Tuning a nanobody against a Chitinophagaceae HTH domain-containing protein

An arginine, flanked by two more, sits in a loop between two strands of the target, an HTH domain-containing protein from Chitinophagaceae. The binder is a nanobody, and residues are numbered sequentially along each chain, not by an antibody scheme. All structures and binding effects here come from modeling, and none has been tested in the laboratory.

Target sequence (possibly one domain of the protein): MKIYFYRISAIDQCIQSECTGDAQRLATHLGIARSTLFKYLNDMKELGAPIDYCRRRKTFYYKYKGFFMLHFRQR

Starting nanobody: QVQLQESGGGSVQAGGSLRLSCVASGSVSRLNFMDWYRQAPGKQRELVAGISSTGRITYGDFVKGRFTISRDNAKNTVYLQMDSLKPEDTAVYYCAADQSGDGFESDEYWGHGTQVTVSS

In silico complex, binder last:
Amino acid sequence: MKIYFYRISAIDQCIQSECTGDAQRLATHLGIARSTLFKYLNDMKELGAPIDYCRRRKTFYYKYKGFFMLHFRQR
Amino acid sequence: QVQLQESGGGSVQAGGSLRLSCVASGSVSRLNFMDWYRQAPGKQRELVAGISSTGRITYGDFVKGRFTISRDNAKNTVYLQMDSLKPEDTAVYYCAADQSGDGFESDEYWGHGTQVTVSS
Repeated sequence: MKIYFYRISAIDQCIQSECTGDAQRLATHLGIARSTLFKYLNDMKELGAPIDYCRRRKTFYYKYKGFFMLHFRQR
Repeated sequence: QVQLQESGGGSVQAGGSLRLSCVASGSVSRLNFMDWYRQAPGKQRELVAGISSTGRITYGDFVKGRFTISRDNAKNTVYLQMDSLKPEDTAVYYCAADQSGDGFESDEYWGHGTQVTVSS
């Protein structure tokens, strides 16, 4: 349980930077498989995080401002 | 479909200023990044400035404080104020935007470009 939430927090900080690289680069940075990254990203979306991917910028990003406490919220 | 229309280009002497505008029209909900790129003849297209829907701003290294990007979400318009222009800023300036799609995908749109010419 702690490792799961720690991983979500790390991904959240990467996404907030708007400089993650593509999925493979982000997964490599985090030390996880690409498929595992997408499991976390989908969980974060289910918790309300407005995650998208920009091909031109090669980055994941949030569509609107928010933060995690137990789940992502729009400000 | 989103259409992007640039305006404000033209000719100016070195040290001068121009203000570019890019207006998005059509199905403009969920626009995220709105960016300015430029391309001089024989060179690669390069990011000049960008602004996300959350207000995060990025500038290309060559800008060095000379340009300022801003965004009016009510008008779906992004602006590029260009000051202290140099002959090397001569290029076609393009507006680009992303619109949120399904999953982890977004659609990319480009304007037709506006010419900026800086004479010495």

Each trial mutates the current lead and is compared with it. The first lead is the starting nanobody, which cannot be placed reliably on the target, so its residues have no known contacts.

Trial 1 makes E105F in the binder's CDR3. What comes of trading a negative charge for an aromatic ring?

Prediction: The variant ranks about level with the current lead. Its placement is still uncertain, and the mutation is not kept.

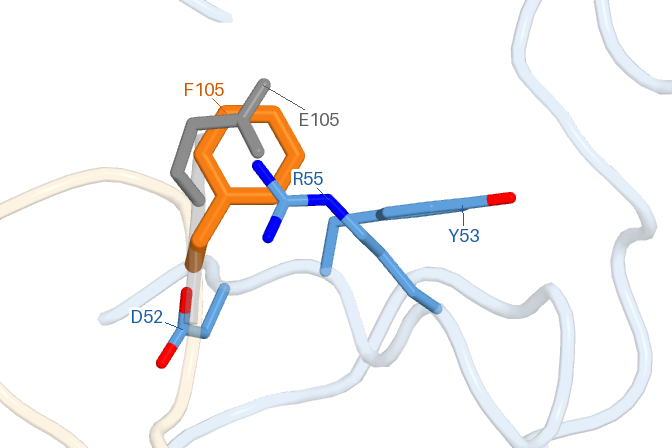
E105F beside target D52, Y53 and R55, with the old side chain gray, the new one orange and target residues blue, as in all close-ups. The close-ups each come from a single predicted structure, whose polar contacts are dashed; the text goes by what most predictions agree on, which may be fewer bonds.

Trial 2 combines N32G+D98I+F104Y. How does the binder fare with a more flexible CDR1 and, in CDR3, an acid made hydrophobic and a hydroxyl added to a ring?

Prediction: It ranks lower, and the set is dropped. Without a dependable pose, contacts cannot explain why.

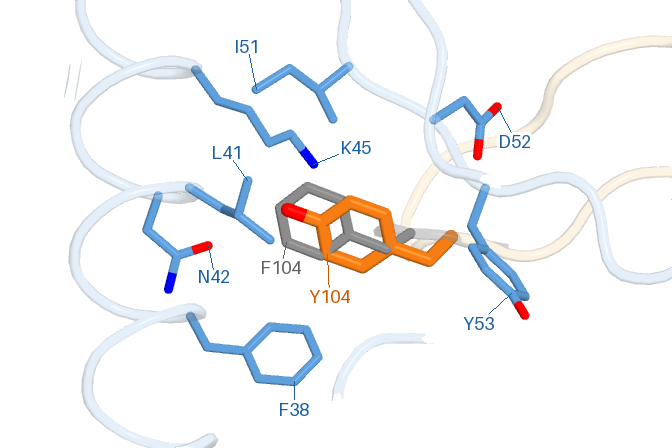
F104Y among target F38, L41, N42, K45 and Y53.

Trial 3, D35G+D98G, strips an aspartate from each of CDR1 and CDR3. What does shedding this negative charge do?

Prediction: The result is a poorer predicted binder and is discarded. It has no settled pose, though removing acids may be a poor match for a target rich in arginine and lysine.

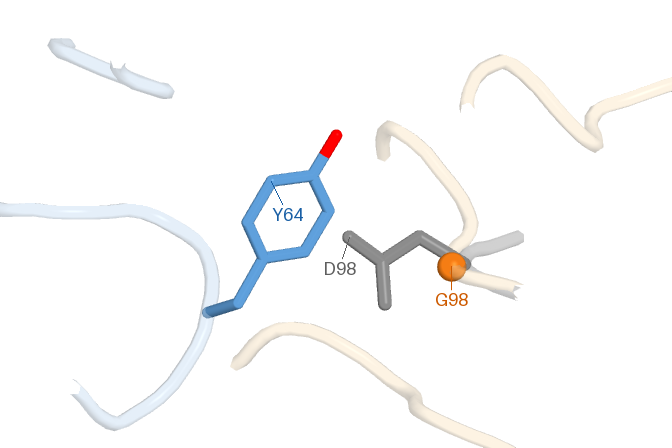
D98G near target Y64, with the old binder laid onto the new pose.

Trial 4 makes T58A+F104L+S106Y. What if a CDR2 threonine shrinks while CDR3 loses one aromatic ring and gains another?

Prediction: Weaker binding is expected, so the current lead stays. The placement is too doubtful to suggest a cause.

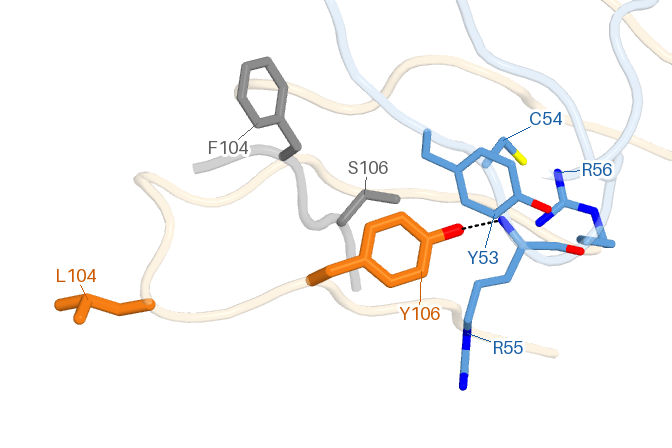
F104L and S106Y with target Y53, C54, R55 and R56, the old binder laid onto the new pose.

Trial 5 pairs F33W+G103E. How do a larger ring in CDR1 and another acid in CDR3 play out?

Prediction: The ranking hardly moves and the pose remains unresolved. Neither mutation is carried forward.

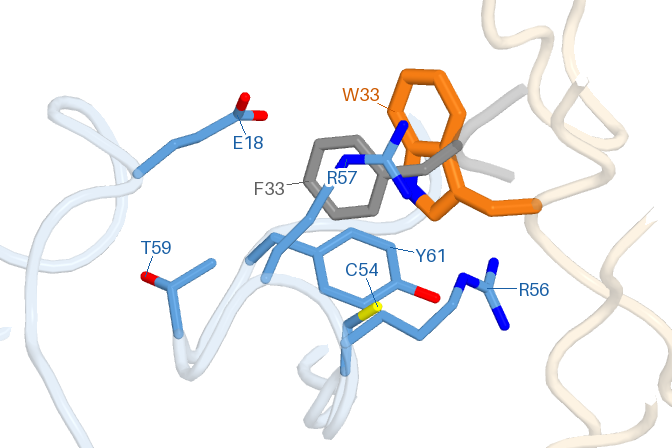
F33W among target E18, C54, R57, T59 and Y61.

Trial 6 is S52L+D98L+D107Y. What happens when a CDR2 serine and two CDR3 aspartates give way to bulkier, more hydrophobic residues?

Prediction: The variant ranks lower and is set aside. No trustworthy contacts are available to show which mutation is responsible.

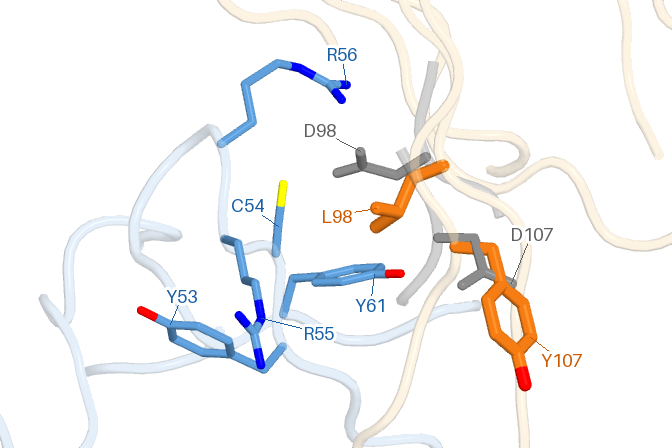
D98L and D107Y near target Y53, C54, R55, R56 and Y61.

Trial 7 makes T54K+S100T. What follows from a positive charge in CDR2 and an extra methyl group in CDR3?

Prediction: Expected binding is much the same, with no clear docking position. The pair is not kept.

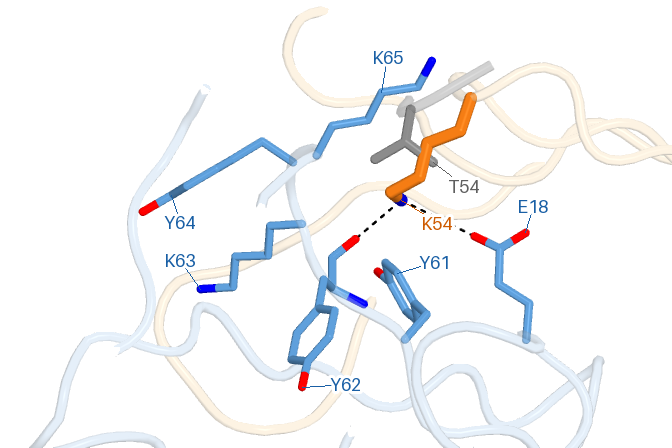
T54K near target E18, Y61, K63, Y64 and K65.

Trial 8, D98Y+F104Y, puts two tyrosines into CDR3. How does the binder respond to rings that can also form hydrogen bonds?

Prediction: It is neither a better nor a poorer predicted binder. Its position stays uncertain, and the current lead stands.

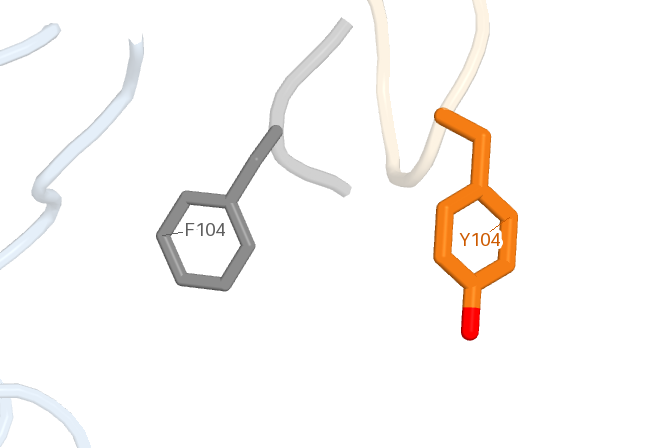
F104Y with the old binder laid onto the new pose and no target residue close enough to draw.

Trial 9 makes A96Q+G103Q. What is the effect of replacing two very small CDR3 residues with long, polar glutamines?

Prediction: This is expected to be a weaker binder and is dropped. Crowding is conceivable, but there is no reliable pose to check it against.

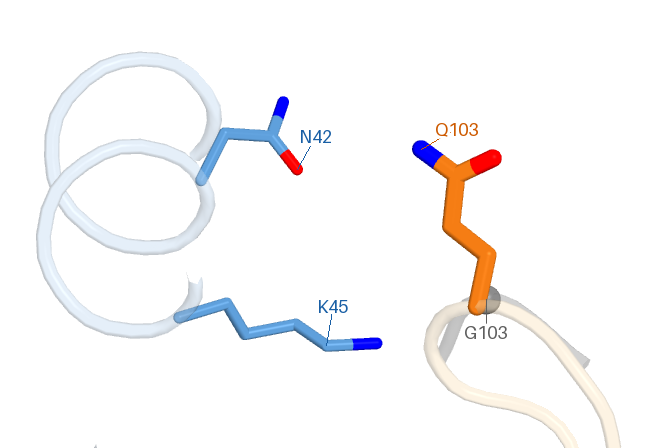
G103Q beside target N42 and K45.

Trial 10 combines S100Q+G103E+S106Q. Where does CDR3 end up with longer polar side chains in place of two serines and a glycine?

Prediction: The variant ranks about the same and still cannot be placed with confidence. The starting nanobody remains the current lead.

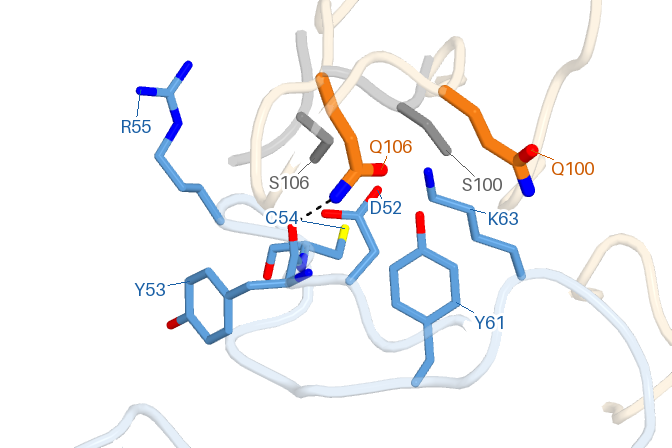
S106Q and S100Q near target D52, Y53, R55 and K63.

Trial 11 makes N32G+R56K. What if a CDR1 asparagine loses its side chain while the binder's CDR2 arginine becomes a lysine?

Prediction: The variant ranks far higher and becomes the current lead, now with a well-defined pose. Binder G32 only grazes target Y61, and binder K56 rests against target E18. Glycine may let CDR1 settle, and lysine may fit beside that glutamate more easily than arginine. These light contacts do not explain so large a gain, and neither mutation is tested alone.

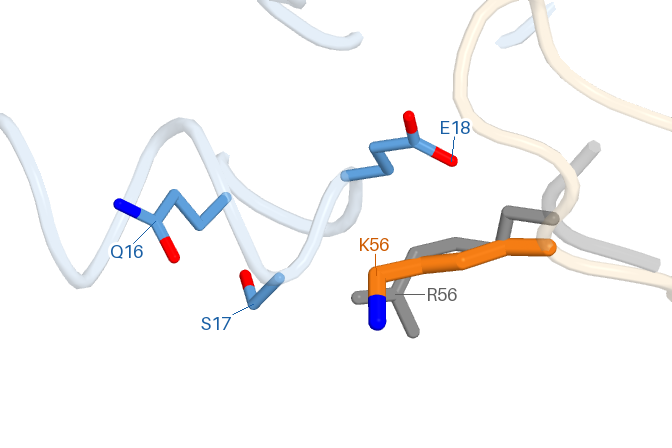
Binder R56K beside target Q16, S17 and E18.

Trial 12 makes A97Q+G103D in CDR3. Binder A97 just brushes target R56, the middle arginine of the loop, while the backbone of binder G103 hydrogen-bonds to target K45. How do a glutamine and an aspartate fare here?

Prediction: The design is a poorer predicted binder and is not kept. Binder Q97 still only brushes target R56, and binder D103 makes slight contact with target K45, without the hydrogen bond. Binder S100 also loses its bond to target K63, and binder F104 its backbone pairing with target Y53. The added side chains probably distort CDR3, so an acid near a lysine does not guarantee a salt bridge.

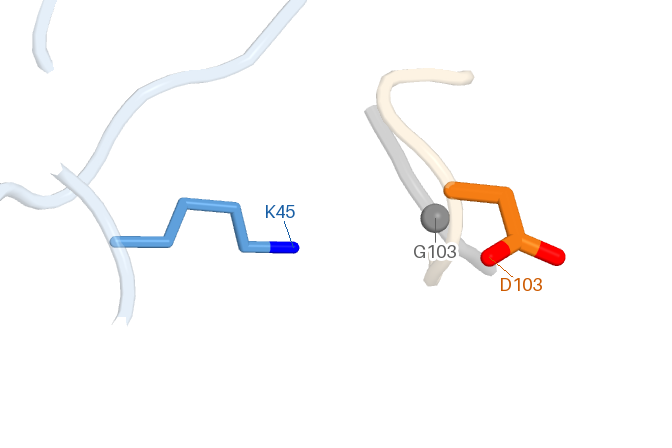
G103D beside target K45.

Trial 13 is F33Y in CDR1. Binder F33 lies against target E18, C54, R57, T59 and Y61. What does one added hydroxyl do?

Prediction: It ranks lower, so phenylalanine stays. The tyrosine keeps most of the packing and hydrogen-bonds to target E18. However, binder S52 and T54 lose their own bonds to that glutamate, and binder S53 loses its bond to the backbone of target Y62. The hydroxyl seems to compete with CDR2, costing more than it adds.

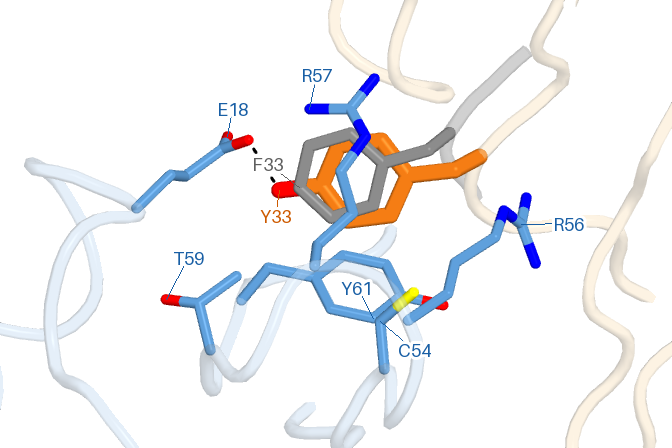
F33Y among target E18, C54, R57, T59 and Y61.

Trial 14 makes S52R+D98G. In CDR2, binder S52 hydrogen-bonds to target E18, and in CDR3, binder D98 forms a salt bridge with target R56. What happens with an arginine at the first position and no side chain at the second?

Prediction: A far weaker binder is expected, and the pair is rejected. The model can no longer place it reliably. Arginine may be too large for the serine's spot despite its complementary charge, and glycine cannot make the salt bridge. Either or both could be responsible.

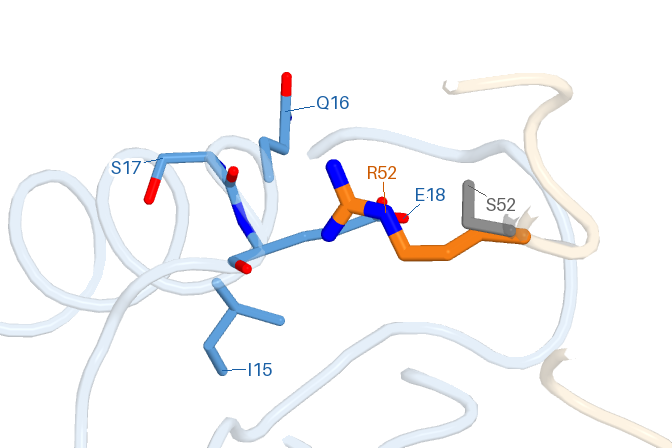
S52R near target Q16, S17 and E18, with the variant laid onto the earlier design's pose.

Trial 15 pairs F33M+T54L. Binder F33 covers the target patch that includes E18, C54 and Y61, while binder T54 hydrogen-bonds to target E18 and leans on Y64 and K65. How do two flexible, hydrophobic replacements compare?

Prediction: They rank about even with the current lead, which stays. Binder M33 still packs against target E18, C54 and Y61, gives up R57 and T59, and gains a backbone hydrogen bond to target R56. Binder L54 keeps the packing but not the hydrogen bond. Elsewhere, binder T58 gains a bond to target R57, while target R56 loses a hydrogen bond from binder Y37 and contact with binder E108. Gains and losses appear to cancel.

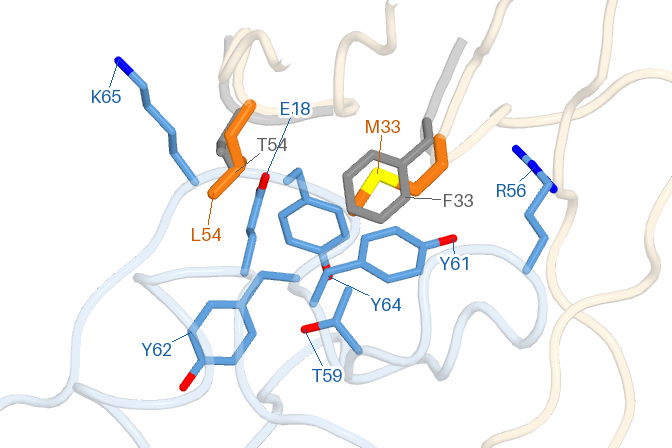
F33M and T54L with target E18, R56, Y61, Y64 and K65.

Trial 16 is E108D in CDR3. Binder E108 lies against target R56. What changes when the acid is one carbon shorter?

Prediction: The variant is a better predicted binder and becomes the current lead. Binder D108 keeps the packing and adds a salt bridge with target R56, while binder D98 gains a hydrogen bond to target Y61. The charge is unchanged, so the likely benefit is geometric, with the shorter side chain holding its carboxylate where the arginine can meet it.

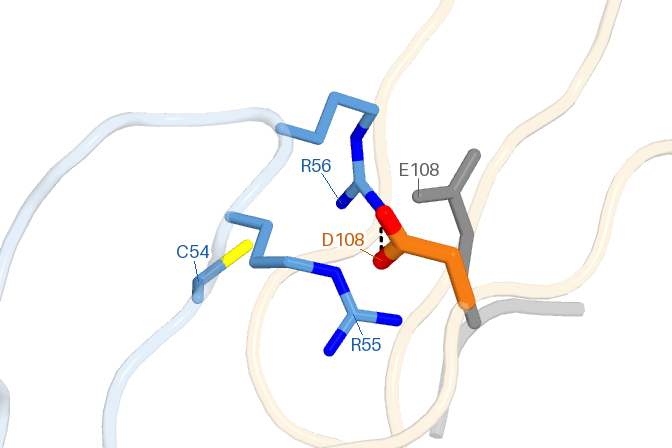
E108D beside target C54, R55 and R56.

Trial 17 is D35G in CDR1. Binder D35 forms salt bridges with target R56 and R57. What does removing this side chain do?

Prediction: The design ranks far lower and loses its well-defined pose, so aspartate stays. Because the mutation stands alone, the loss can be traced to this position. The aspartate probably anchors the arginine loop and offsets its charge.

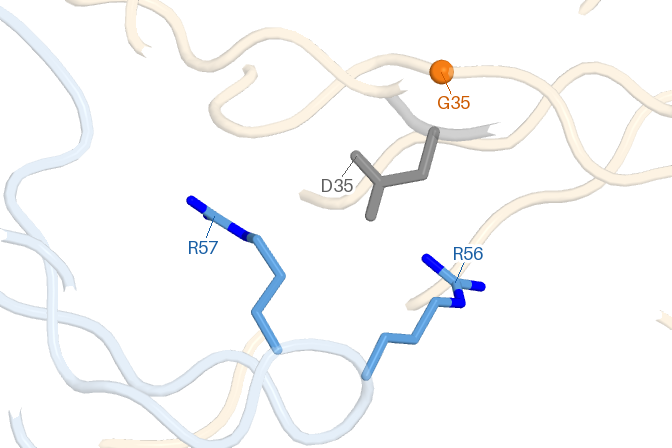
D35G beside target R56 and R57.

Trial 18 combines S53A+A96V+S100G. In CDR2, binder S53 touches target K63 and hydrogen-bonds to the backbone of target Y62 and K63. In CDR3, binder A96 packs against target R56, and binder S100 hydrogen-bonds to target D52 and K63. What comes of removing two hydroxyls and enlarging the alanine?

Prediction: This is expected to be a stronger binder, and it takes over as the current lead. Binder A53 still touches target K63, binder V96 packs against target R56, and binder G100 just skims target D52. The serines' hydrogen bonds are gone, as is the one from binder Y37 to target R56. Valine may fit more snugly, and the lost bonds may have offered little over bonds to water. The contacts alone do not explain the gain, and no single mutation can be credited.

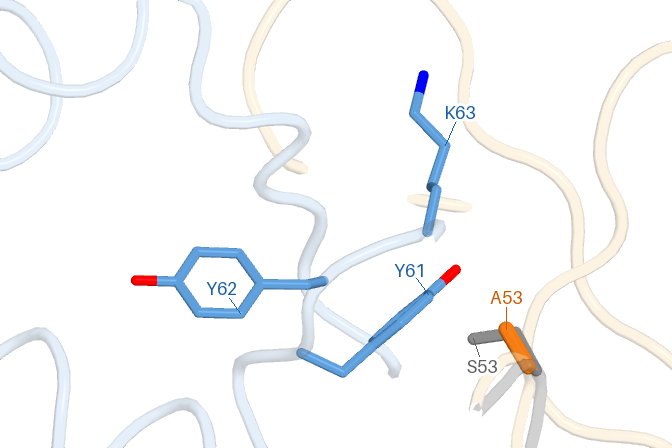
S53A beside target Y61, Y62 and K63.

That design is the best overall. It carries N32G+S53A+R56K+A96V+S100G+E108D, ranks far higher than the starting nanobody and has a confidently modeled interface.

Final nanobody: QVQLQESGGGSVQAGGSLRLSCVASGSVSRLGFMDWYRQAPGKQRELVAGISATGKITYGDFVKGRFTISRDNAKNTVYLQMDSLKPEDTAVYYCVADQGGDGFESDDYWGHGTQVTVSS

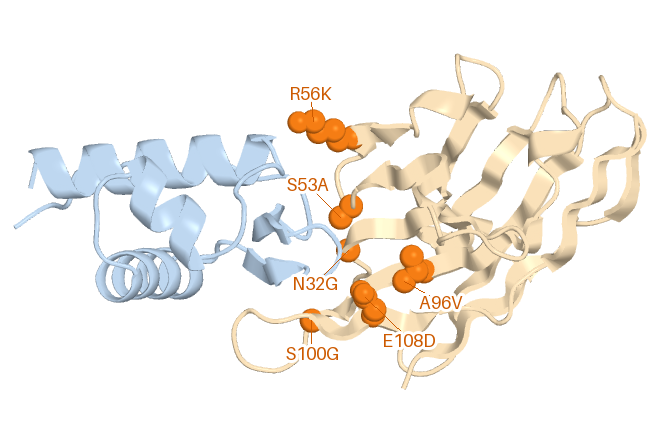
The final complex, with the target pale blue, the binder pale orange and side chains that differ from the start as orange spheres.

The predictions favor a binder that surrounds target R56 with well-placed acids. Aspartates at binder positions 35, 98 and 108 form salt bridges with it, while binder Y37, V96 and W110 pack against it. Binder D35 also reaches target R57, and binder E105 pairs with target R55.

Around target E18, the favored arrangement is a small hydrogen-bonding serine at binder 52, a lysine at 56 and a nonpolar side chain at 33. Phenylalanine serves at 33, and methionine is tolerated when accompanied by leucine in place of threonine at 54. In CDR3, binder F104 rests against target F38, L41, N42, K45 and I51, and the backbones of binder F104 and S106 pair with target Y53. Glycine at binder 103 plausibly helps preserve that shape.

The predictions argue against removing binder D35 or adding a hydroxyl at 33. Less certainly, since these changes come in pairs, they disfavor bulk at binder 52, losing the acid at 98 and enlarging 97 and 103. On this target, the placement of a charge or hydrogen bond appears to matter more than adding another.